Mutating a minibinder against a phosphate-binding protein

The target was the phosphate ABC transporter substrate-binding protein from Thiohalocapsa sp., possibly a single domain of it: MALAWAMLAFAAPPPGGIEIAVIAADPPPRIDADTRSLRDIFLKRRRFDADGLPLVPLNLPPDSPLREAFSEAVLGQSPRMLAQYWNERYFQGVSPPYVVRSQEAMLRFVAATPGALGYVMACHADGRVHVVARVTVRGVTAAGRDGCAGANGPVD

The starting design was a helical minibinder of 88 residues: MTEEEKYKKLAEMVENGEDPDEVLLFILEQPKSERKKLKKKLFQILKESANDEEIREEYKEEYIFVREQLRQFLGEDFDDDDDDEFLK

Structure prediction before any mutation:
């Protein structure tokens, strides 16, 4: 068992990279899961799925390394750089996405809410949710990788 | 759990200052048919906890935040007739 874990961890993701799972409730909303569509959803430019189901994007805290990785890869900007965007949207009556405090909370909120969309490290995704997309991100700090001990085994 | 036991649990979570995520999740993880009643109970608990005028001002921001989150998560199950007197 320990040997198998070490072999998988060493052969699986390259160092400094993470895999992000974009998650939804089961059944998932009827959306395109390409980067542009996800960007429009998480920026609240697209508010409904193809059947008229309201979309409810969620975020992790702005200082979360996972949120930073997701925001750069999918939204094209850091959470800090998006602060002005959200301030302007708030003035226009559009609240930013709700901020959940942990990846476990993200899984629970998404599982309980039709039309919700969130993200976790792929190693944390489980059967409570449907994975609609996977995004590989490089250059994430060691802190951003801490949530995946099970995927990396004891070497982490 | 009975409906009464769920109300008691919700009141205990608020009185103990539990994580807002856990309070919201307690409601959201109940059957859809029960969520509206639990939402109304939560607002009743928040209003009762703020019956002192000075304490009421401290809870006002929390009430606004919780109401906005529940509207977002409950969607069509959110009752727009909720009492807003607490916000005066």
């Amino acid at each position: 068992m320990a040997l198998a874990w070490a072999m998988l961890a060493f052969a699986a993701p390259p160092p400094g990279g993470i895999e992000i799972a974009v998650i939804a409730a089961d059944p998932p909303p009827r959306i395109d899961a390409d980067t542009r569509s996800l960007r429009d959803i998480f920026l609240k430019r697209r508010r409904f799925d193809a059947d008229g189901l309201p979309l409810v994007p969620l975020n992790l805290p702005p200082d979360s390394p996972l949120r930073e990785a997701f925001s750069e890869a999918v939204l094209g900007q850091s959470p800090r750089m998006l602060a002005q965007y959200w301030n302007e949207r708030y003035f226009q009556g559009v609240s930013p996405p709700y901020v959940v405090r942990s990846q476990e909370a993200m899984l629970r909120f998404v599982a309980a809410t039709p039309g919700a969309l969130g993200y976790v490290m792929a190693c944390h995704a489980d059967g409570r949710v449907h994975v609609v997309a996977r995004v590989t991100v490089r250059g994430v700090t060691a802190a951003g990788r801490d949530g995946c001990a099970g995927a990396n085994g004891p070497v982490d | 759990m009975t409906e009464e036991e769920k109300y008691k649990k919700l009141a205990e979570m608020v009185e103990n200052g539990e994580d807002p995520d856990e309070v919201l999740l307690f409601i959201l993880e109940q059957p859809k048919s029960e969520r509206k009643k639990l939402k109304k109970k939560l607002f009743q608990i928040l209003k009762e906890s703020a019956n002192d005028e000075e304490i009421r001002e401290e809870y006002k921001e929390e009430y606004i935040f919780v109401r906005e989150q529940l509207r977002q998560f409950l969607g069509e199950d959110f009752d727009d007739d909720d009492d807003d007197e607490f916000l005066k």

The site combined a target helix, carrying R108, F109 and A112, with loop residues including V56, L58, Y98, R101 and T113. It offered both hydrophobic surface and positive charge. The binder met it mainly with helix 2, the loop just before that helix, and helix 4.

All structures and outcomes here were computed by predicting each complex and assessing its interface, and none was measured. Each trial mutated the template, meaning the best design up to that point, and was compared with it.

Trial 1 combined L to Y at position 28 with Q to F at position 69. L28, in binder helix 2, had rested against the target's F109, and Q69, in helix 4, against its Y98. The pair ranked far worse, and the starting design remained the template. The prediction could not place the variant reliably, so no new contacts could be read. Two added rings may have crowded the target's own aromatics, but neither mutation could be blamed separately.

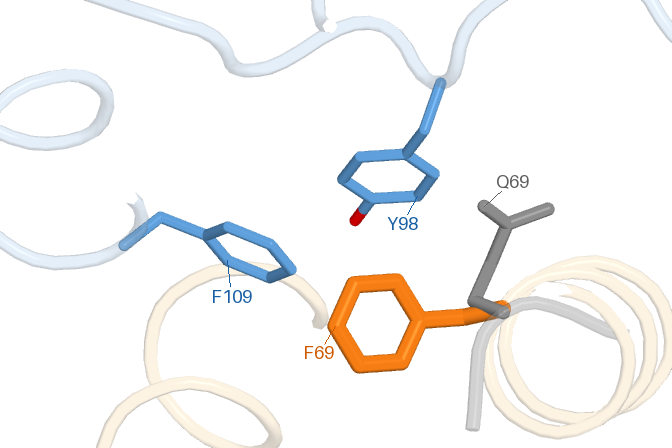
Q to F at binder position 69, with the old side chain in gray, the new one in orange, and target residues Y98 and F109 in blue. Only one of the repeated predictions is pictured each time, with dashes for its possible hydrogen bonds; the text goes by what most predictions agree on, which may be fewer bonds.

Trial 2 changed R to F at position 35, in helix 3, where the arginine had only grazed the target's A112. Predicted binding was greatly reduced, and the mutation was dropped. No dependable binding arrangement emerged. So faint a contact did not explain a loss of this size.

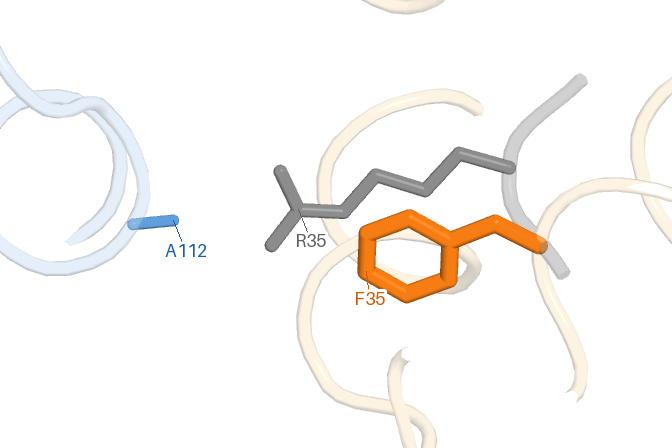
R to F at binder position 35, beside the target's A112.

In trial 3 the mutation was E to W at position 29. This helix 2 glutamate had formed a salt bridge with the target's R108. The change was predicted to destabilize the complex severely and was not kept. The binder's placement became uncertain. Tryptophan can stack against arginine but cannot balance its charge, so losing the ion pair was a likely cause.

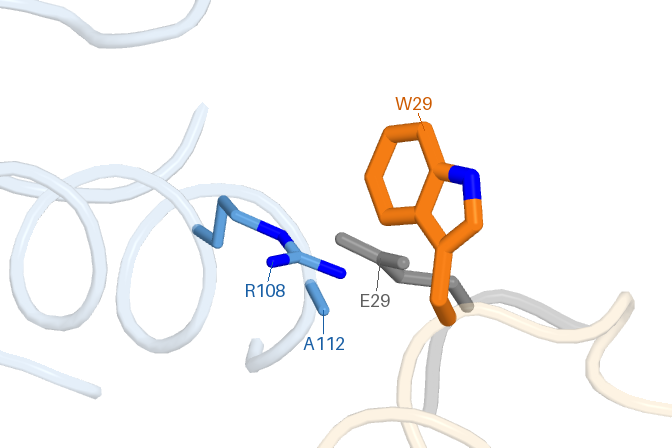
E to W at binder position 29, overlaid on the template's pose, with target residues R108 and A112.

Trial 4 made D to M at position 21, near the start of helix 2. D21 had hydrogen-bonded to the target's Y98 and to the backbone of its R101, while lying against R101 and F109. The variant ranked far worse and was discarded. It had no trustworthy pose to inspect. A short carboxylate is well suited to accepting hydrogen bonds from a loop, and the longer, nonpolar methionine probably could not stand in for it.

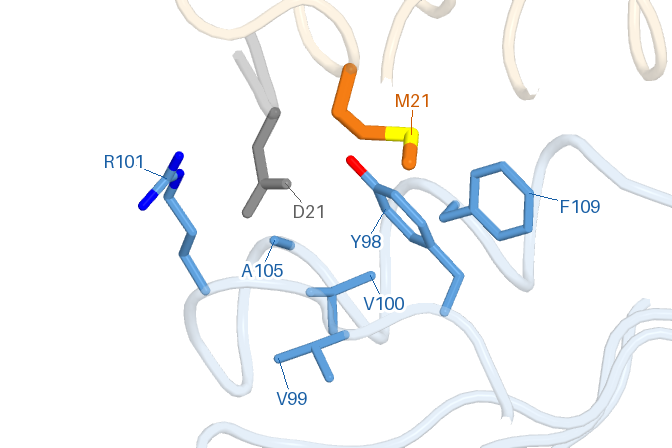
D to M at binder position 21, among target residues including Y98, R101, A105 and F109.

Trial 5 paired D to Y at position 19 with F to Y at position 73. D19, in the loop before helix 2, had leaned on the target's R101 and formed a salt bridge with it. F73, in helix 4, had nestled among the target's V56, L58, Y98, F109 and T113. Predicted binding was sharply reduced, leaving the template as it was. The model found no convincing fit. A hydroxyl pushed into the largely nonpolar pocket could have been costly, as could a bulky ring at 19, and the trial did not separate them.

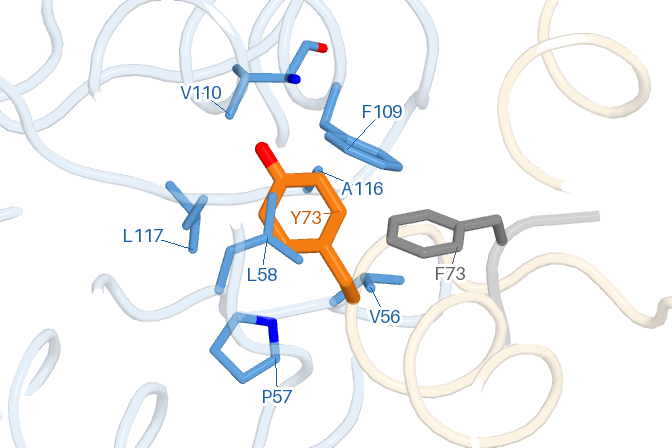
F to Y at binder position 73, overlaid on the template's pose, with target residues including V56, L58 and F109.

Trial 6 tested D to F at position 21, replacing the aspartate that hydrogen-bonded to the target's Y98 and R101 backbone. This ranked far worse and was set aside. Again the complex was poorly defined. With both a flexible and an aromatic hydrophobe faring badly, the position appeared to need hydrogen bonding and small size more than extra nonpolar surface.

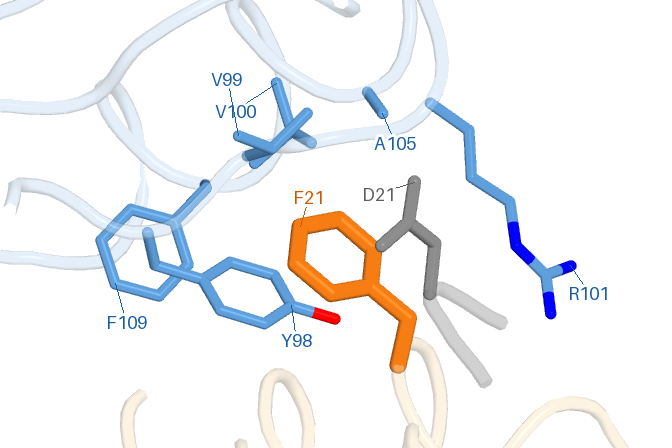
D to F at binder position 21, with surrounding target residues including Y98, R101 and F109.

Trial 7 brought together L to Q at position 25 and F to W at position 65. L25, in helix 2, had lain across the target's R108 and F109, and F65, in helix 4, had touched its Y98. Together they were predicted to destabilize the complex greatly, and neither was retained. No reliable pose remained. Glutamine made a hydrophobic contact polar and tryptophan enlarged a ring already against the target, so either could have been responsible.

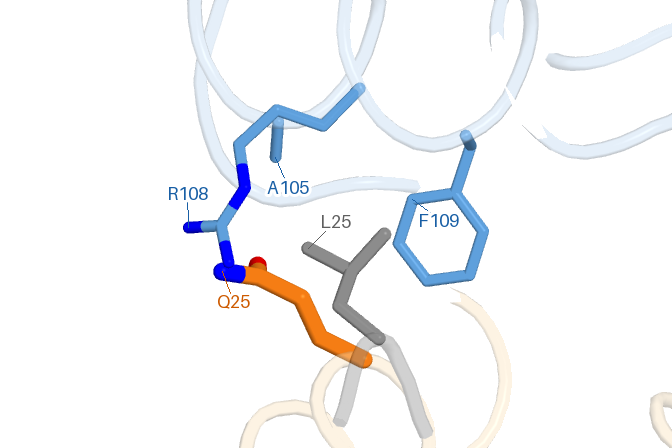
L to Q at binder position 25, overlaid on the template's pose, with target residues A105, R108 and F109.

Trial 8 made the single mutation L to F at position 28, where leucine met the target's F109. The design ranked far below the template and was rejected. Its position on the target was left in doubt. Since phenylalanine is also hydrophobic, shape was the likelier problem: the space beside F109 seemed not to suit a ring, which also fitted the tyrosine result in trial 1.

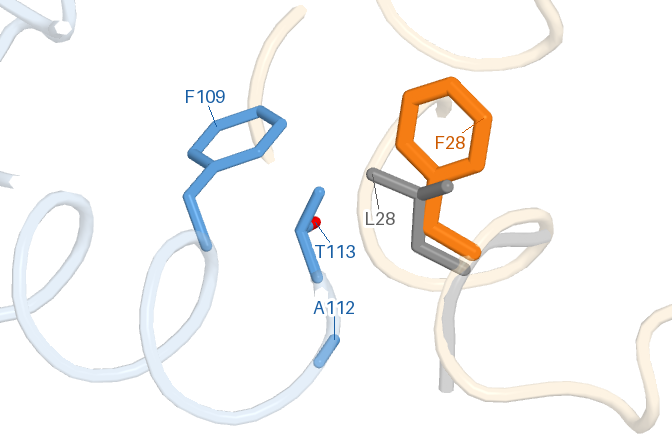
L to F at binder position 28, near the target's F109, A112 and T113.

Trial 9 joined L to N at position 24 with F to Y at position 65. L24, in helix 2, had contacted both Y98 and F109 of the target, and F65 had contacted Y98. Predicted binding was much reduced, and the starting design stayed in place. The prediction settled on no credible complex. Asparagine is polar and a poor helix former, making it a plausible cause, although the added hydroxyl at 65 could not be cleared.

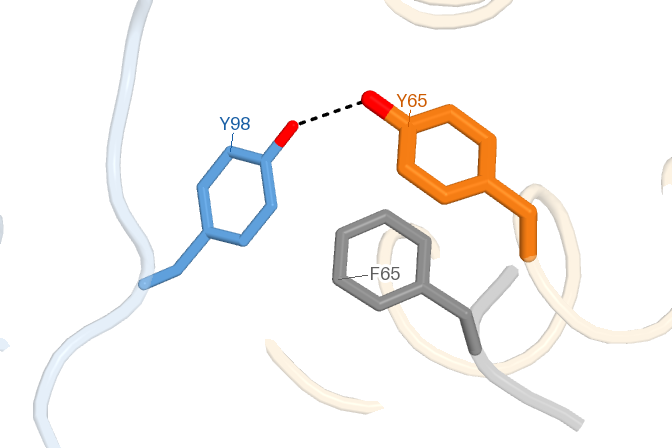
F to Y at binder position 65, next to the target's Y98.

Trial 10 combined P to S at position 20 with N to K at position 51. P20, at the start of helix 2, had sat against the target's R101, whereas N51, in helix 3, had no consistent contact with the target. Predicted binding was greatly improved, and this design became the template with both mutations. S20 brushed the target's Y98, the binder's D21 now also pressed against Y98, and K51 made no lasting contact. Removing the rigid proline may have let the helix end settle closer to the target loop. That pointed toward position 20, but an indirect contribution from K51 remained possible.

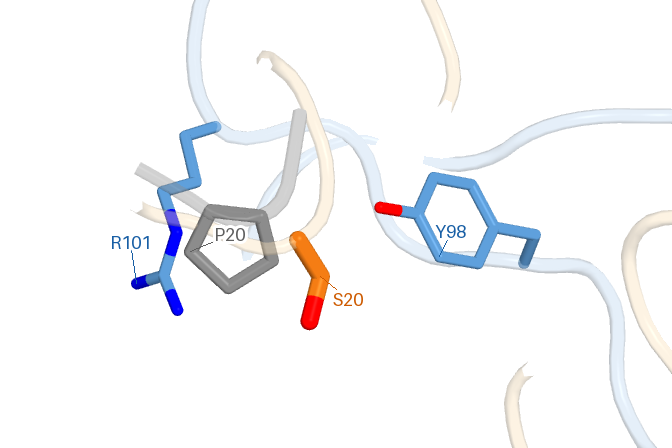
P to S at binder position 20, with target residues Y98 and R101.

Trial 11 was R to A at position 35, shortening the side chain that just reached the target's A112. It ranked far worse than the new template and was not adopted. A35 had no persistent target contact. Because a small replacement had now suffered like a large one, crowding was an unlikely common cause. The arginine may have supported the binder's own fold or charge balance, though the interface contacts gave no answer.

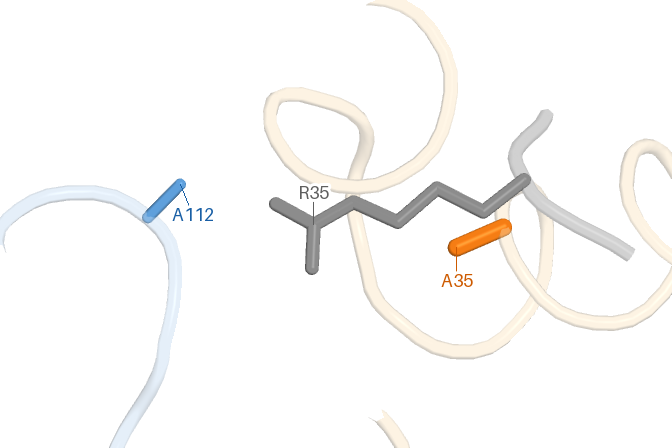
R to A at binder position 35, near the target's A112.

Trial 12 introduced L to E at position 25, in place of the leucine lying on the target's R108 and F109. The mutation was predicted to destabilize the complex strongly, so the template was unchanged. The binder could not be docked with any certainty. Although glutamate might have paired with R108, covering F109 and the arginine's nonpolar stem seemed to matter more, consistent with the glutamine result in trial 7.

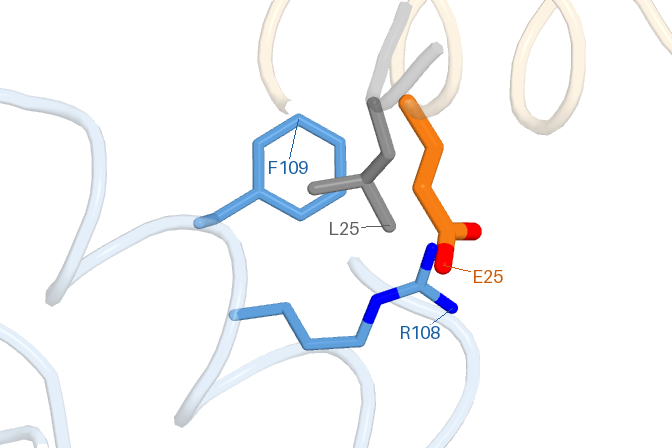
L to E at binder position 25, overlaid on the template's pose, with target residues R108 and F109.

Trial 13 paired E to D at position 22 with R to M at position 35. E22, in helix 2, had made a salt bridge to the target's R108, and R35 had skimmed its A112. Predicted binding was heavily reduced, and both mutations were dropped. No well-supported pose was found. Aspartate keeps the charge with less reach, but replacing R35 had already been harmful alone, so the trial said little about position 22.

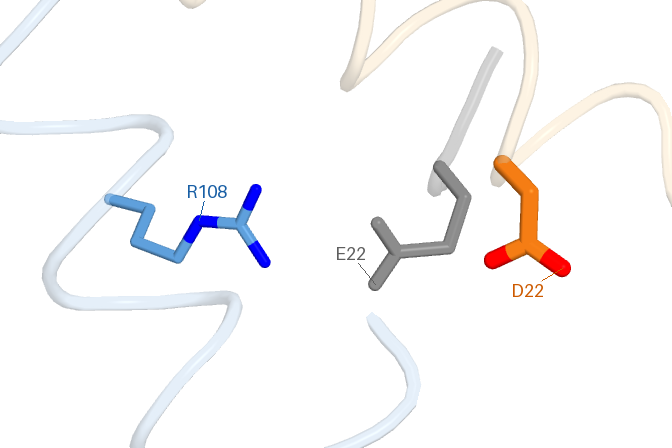
E to D at binder position 22, overlaid on the template's pose, with the target's R108.

Trial 14 combined L to M at position 24 with L to F at position 28. Both leucines had touched the target's F109, and L24 had also reached its Y98. The variant ranked much worse and was not carried forward. M24 and F28 both met F109, but position 24 lost Y98. The binder's D21 lost its hydrogen bond and packing with Y98, and its D19 no longer lay against R101, while its E62 gained a salt bridge to R101. This suggested that helix 2 had shifted away from the target loop. F28, already unfavorable alone, was the likelier cause.

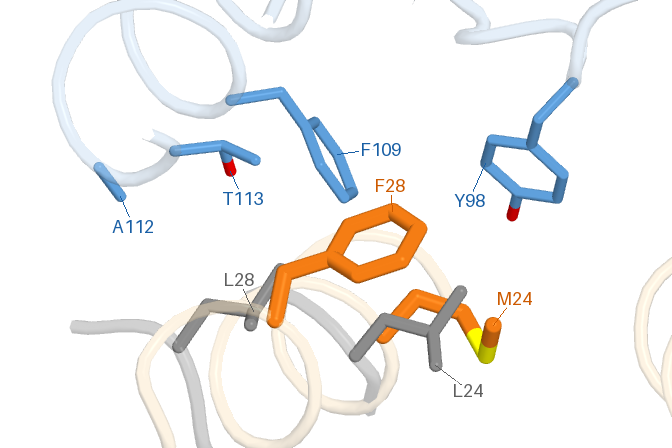
L to F at binder position 28 and L to M at position 24, with target residues Y98, F109, A112 and T113.

Trial 15 changed L to I at position 28, where the leucine's partner was the target's F109. Predicted binding was improved, and I28 entered the template. Isoleucine kept F109 and added the target's A112, while the binder's S20 gained a hydrogen bond to Y98. Isoleucine is the same size as leucine but branches nearer the backbone, which apparently fitted the target helix more closely without the bulk of a ring.

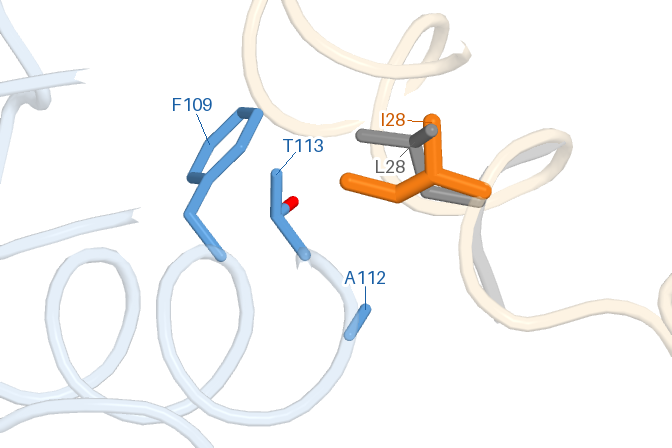
L to I at binder position 28, facing the target's F109, A112 and T113.

Trial 16 made D to S at position 19 and E to A at position 62. D19 had provided packing and a salt bridge to the target's R101, while E62, in helix 4, had no regular target contact in the template. The pair ranked better, and both mutations joined the template. S19 still lay against R101 without the salt bridge, and A62 made no stable contact. The binder also lost the salt bridge from its E22 to R108 and a hydrogen bond from its E68 to the target's S95. These losses did not explain the gain. Serine caps helices well and alanine favors them, so the benefit may have arisen within the binder, from either mutation or both.

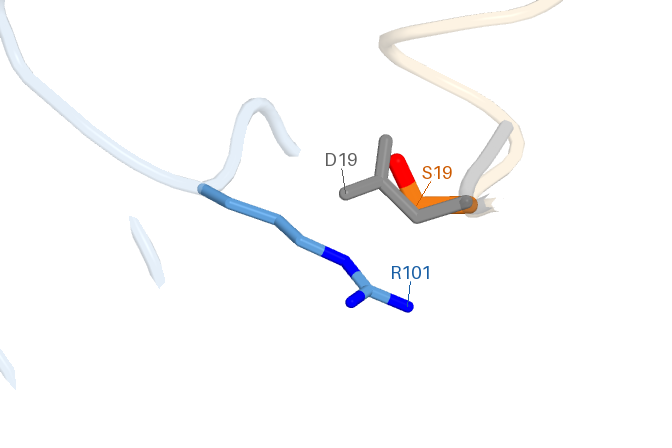
D to S at binder position 19, beside the target's R101.

Trial 17 combined Y to K at position 7 with L to F at position 24. Y7, in helix 1, had no sustained contact with the target, and L24 had bridged its Y98 and F109. Predicted binding was essentially unchanged, and the template was kept. F24 contacted both aromatics, K7 remained out of contact, and the binder's F73 lost touch with the target's T113. Position 24 thus seemed able to hold a ring, with no evident benefit in this pairing.

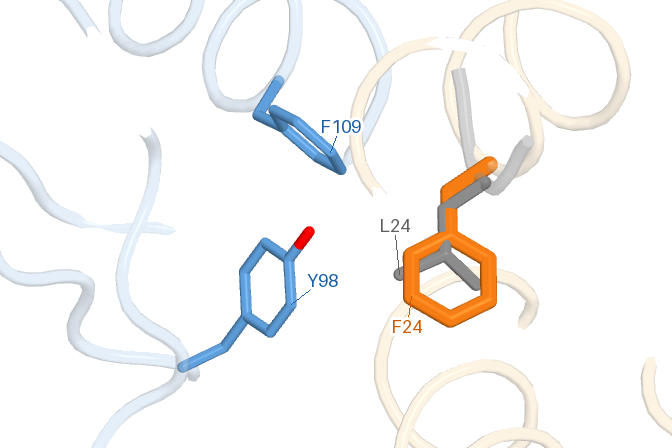
L to F at binder position 24, with target residues Y98 and F109.

Trial 18 paired E to V at position 29 with F to W at position 73. E29 had held the salt bridge to the target's R108, and F73 had filled the pocket bordered by its V56, L58, Y98, F109 and T113. The combination was predicted to destabilize the complex greatly and was discarded. The resulting pose was too uncertain to interpret. Valine removed the charge, as tryptophan had in trial 3, and W73 may also have overfilled the pocket.

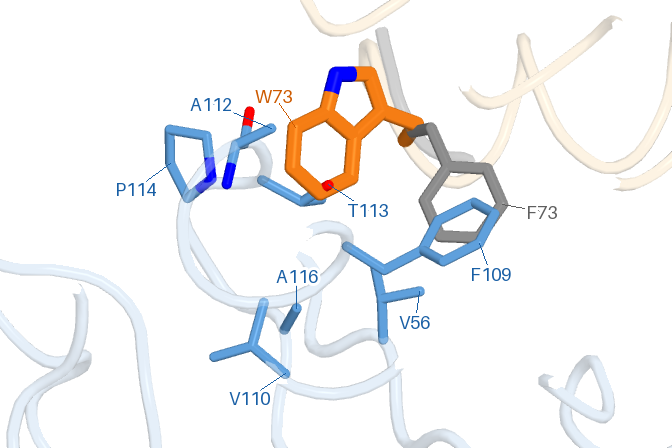
F to W at binder position 73, overlaid on the template's pose, with target residues including V56, F109 and T113.

The best design overall was the one from trial 16, carrying S19, S20, I28, K51 and A62. It ranked far better than the start, and its interface was predicted with confidence. Its sequence was: MTEEEKYKKLAEMVENGESSDEVLLFIIEQPKSERKKLKKKLFQILKESAKDEEIREEYKEAYIFVREQLRQFLGEDFDDDDDDEFLK

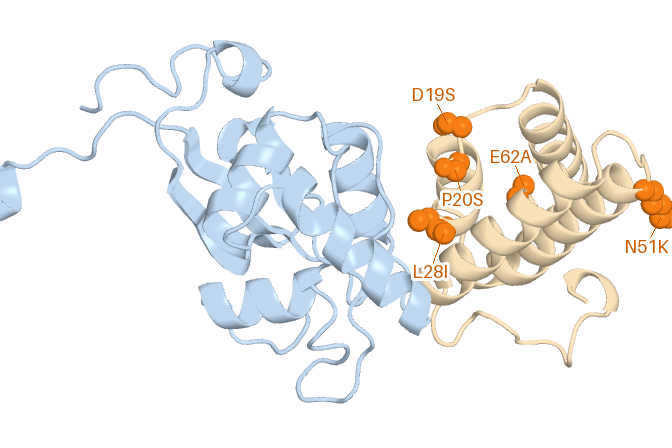
The whole final complex, with the target in pale blue, the binder in pale orange, and side chains that differ from the start as orange spheres.

The predictions favored a binder that covered the target's Y98 and F109 with closely fitted hydrophobic side chains. On helix 2 that meant leucine or phenylalanine at 24, leucine at 25, and isoleucine at 28, which also reached A112. On helix 4, F65 and Q69 lay against Y98, and F73 filled the pocket by V56 and L58. Those residues were replaced only in paired mutations, so the case for keeping them was less direct.

Around this core, the predictions favored an aspartate at binder position 21 to hydrogen-bond with the target's Y98 and R101 backbone, and a glutamate at 29 to pair with R108. Small polar serines suited 19 and 20, though each arrived with another mutation, and the salt bridges from 19 and 22 appeared dispensable. The changes to avoid were hydrophobic residues at 21 or 29, polar or charged ones at 25, rings at 28, and replacement of R35, which mattered more than its slight contact suggested.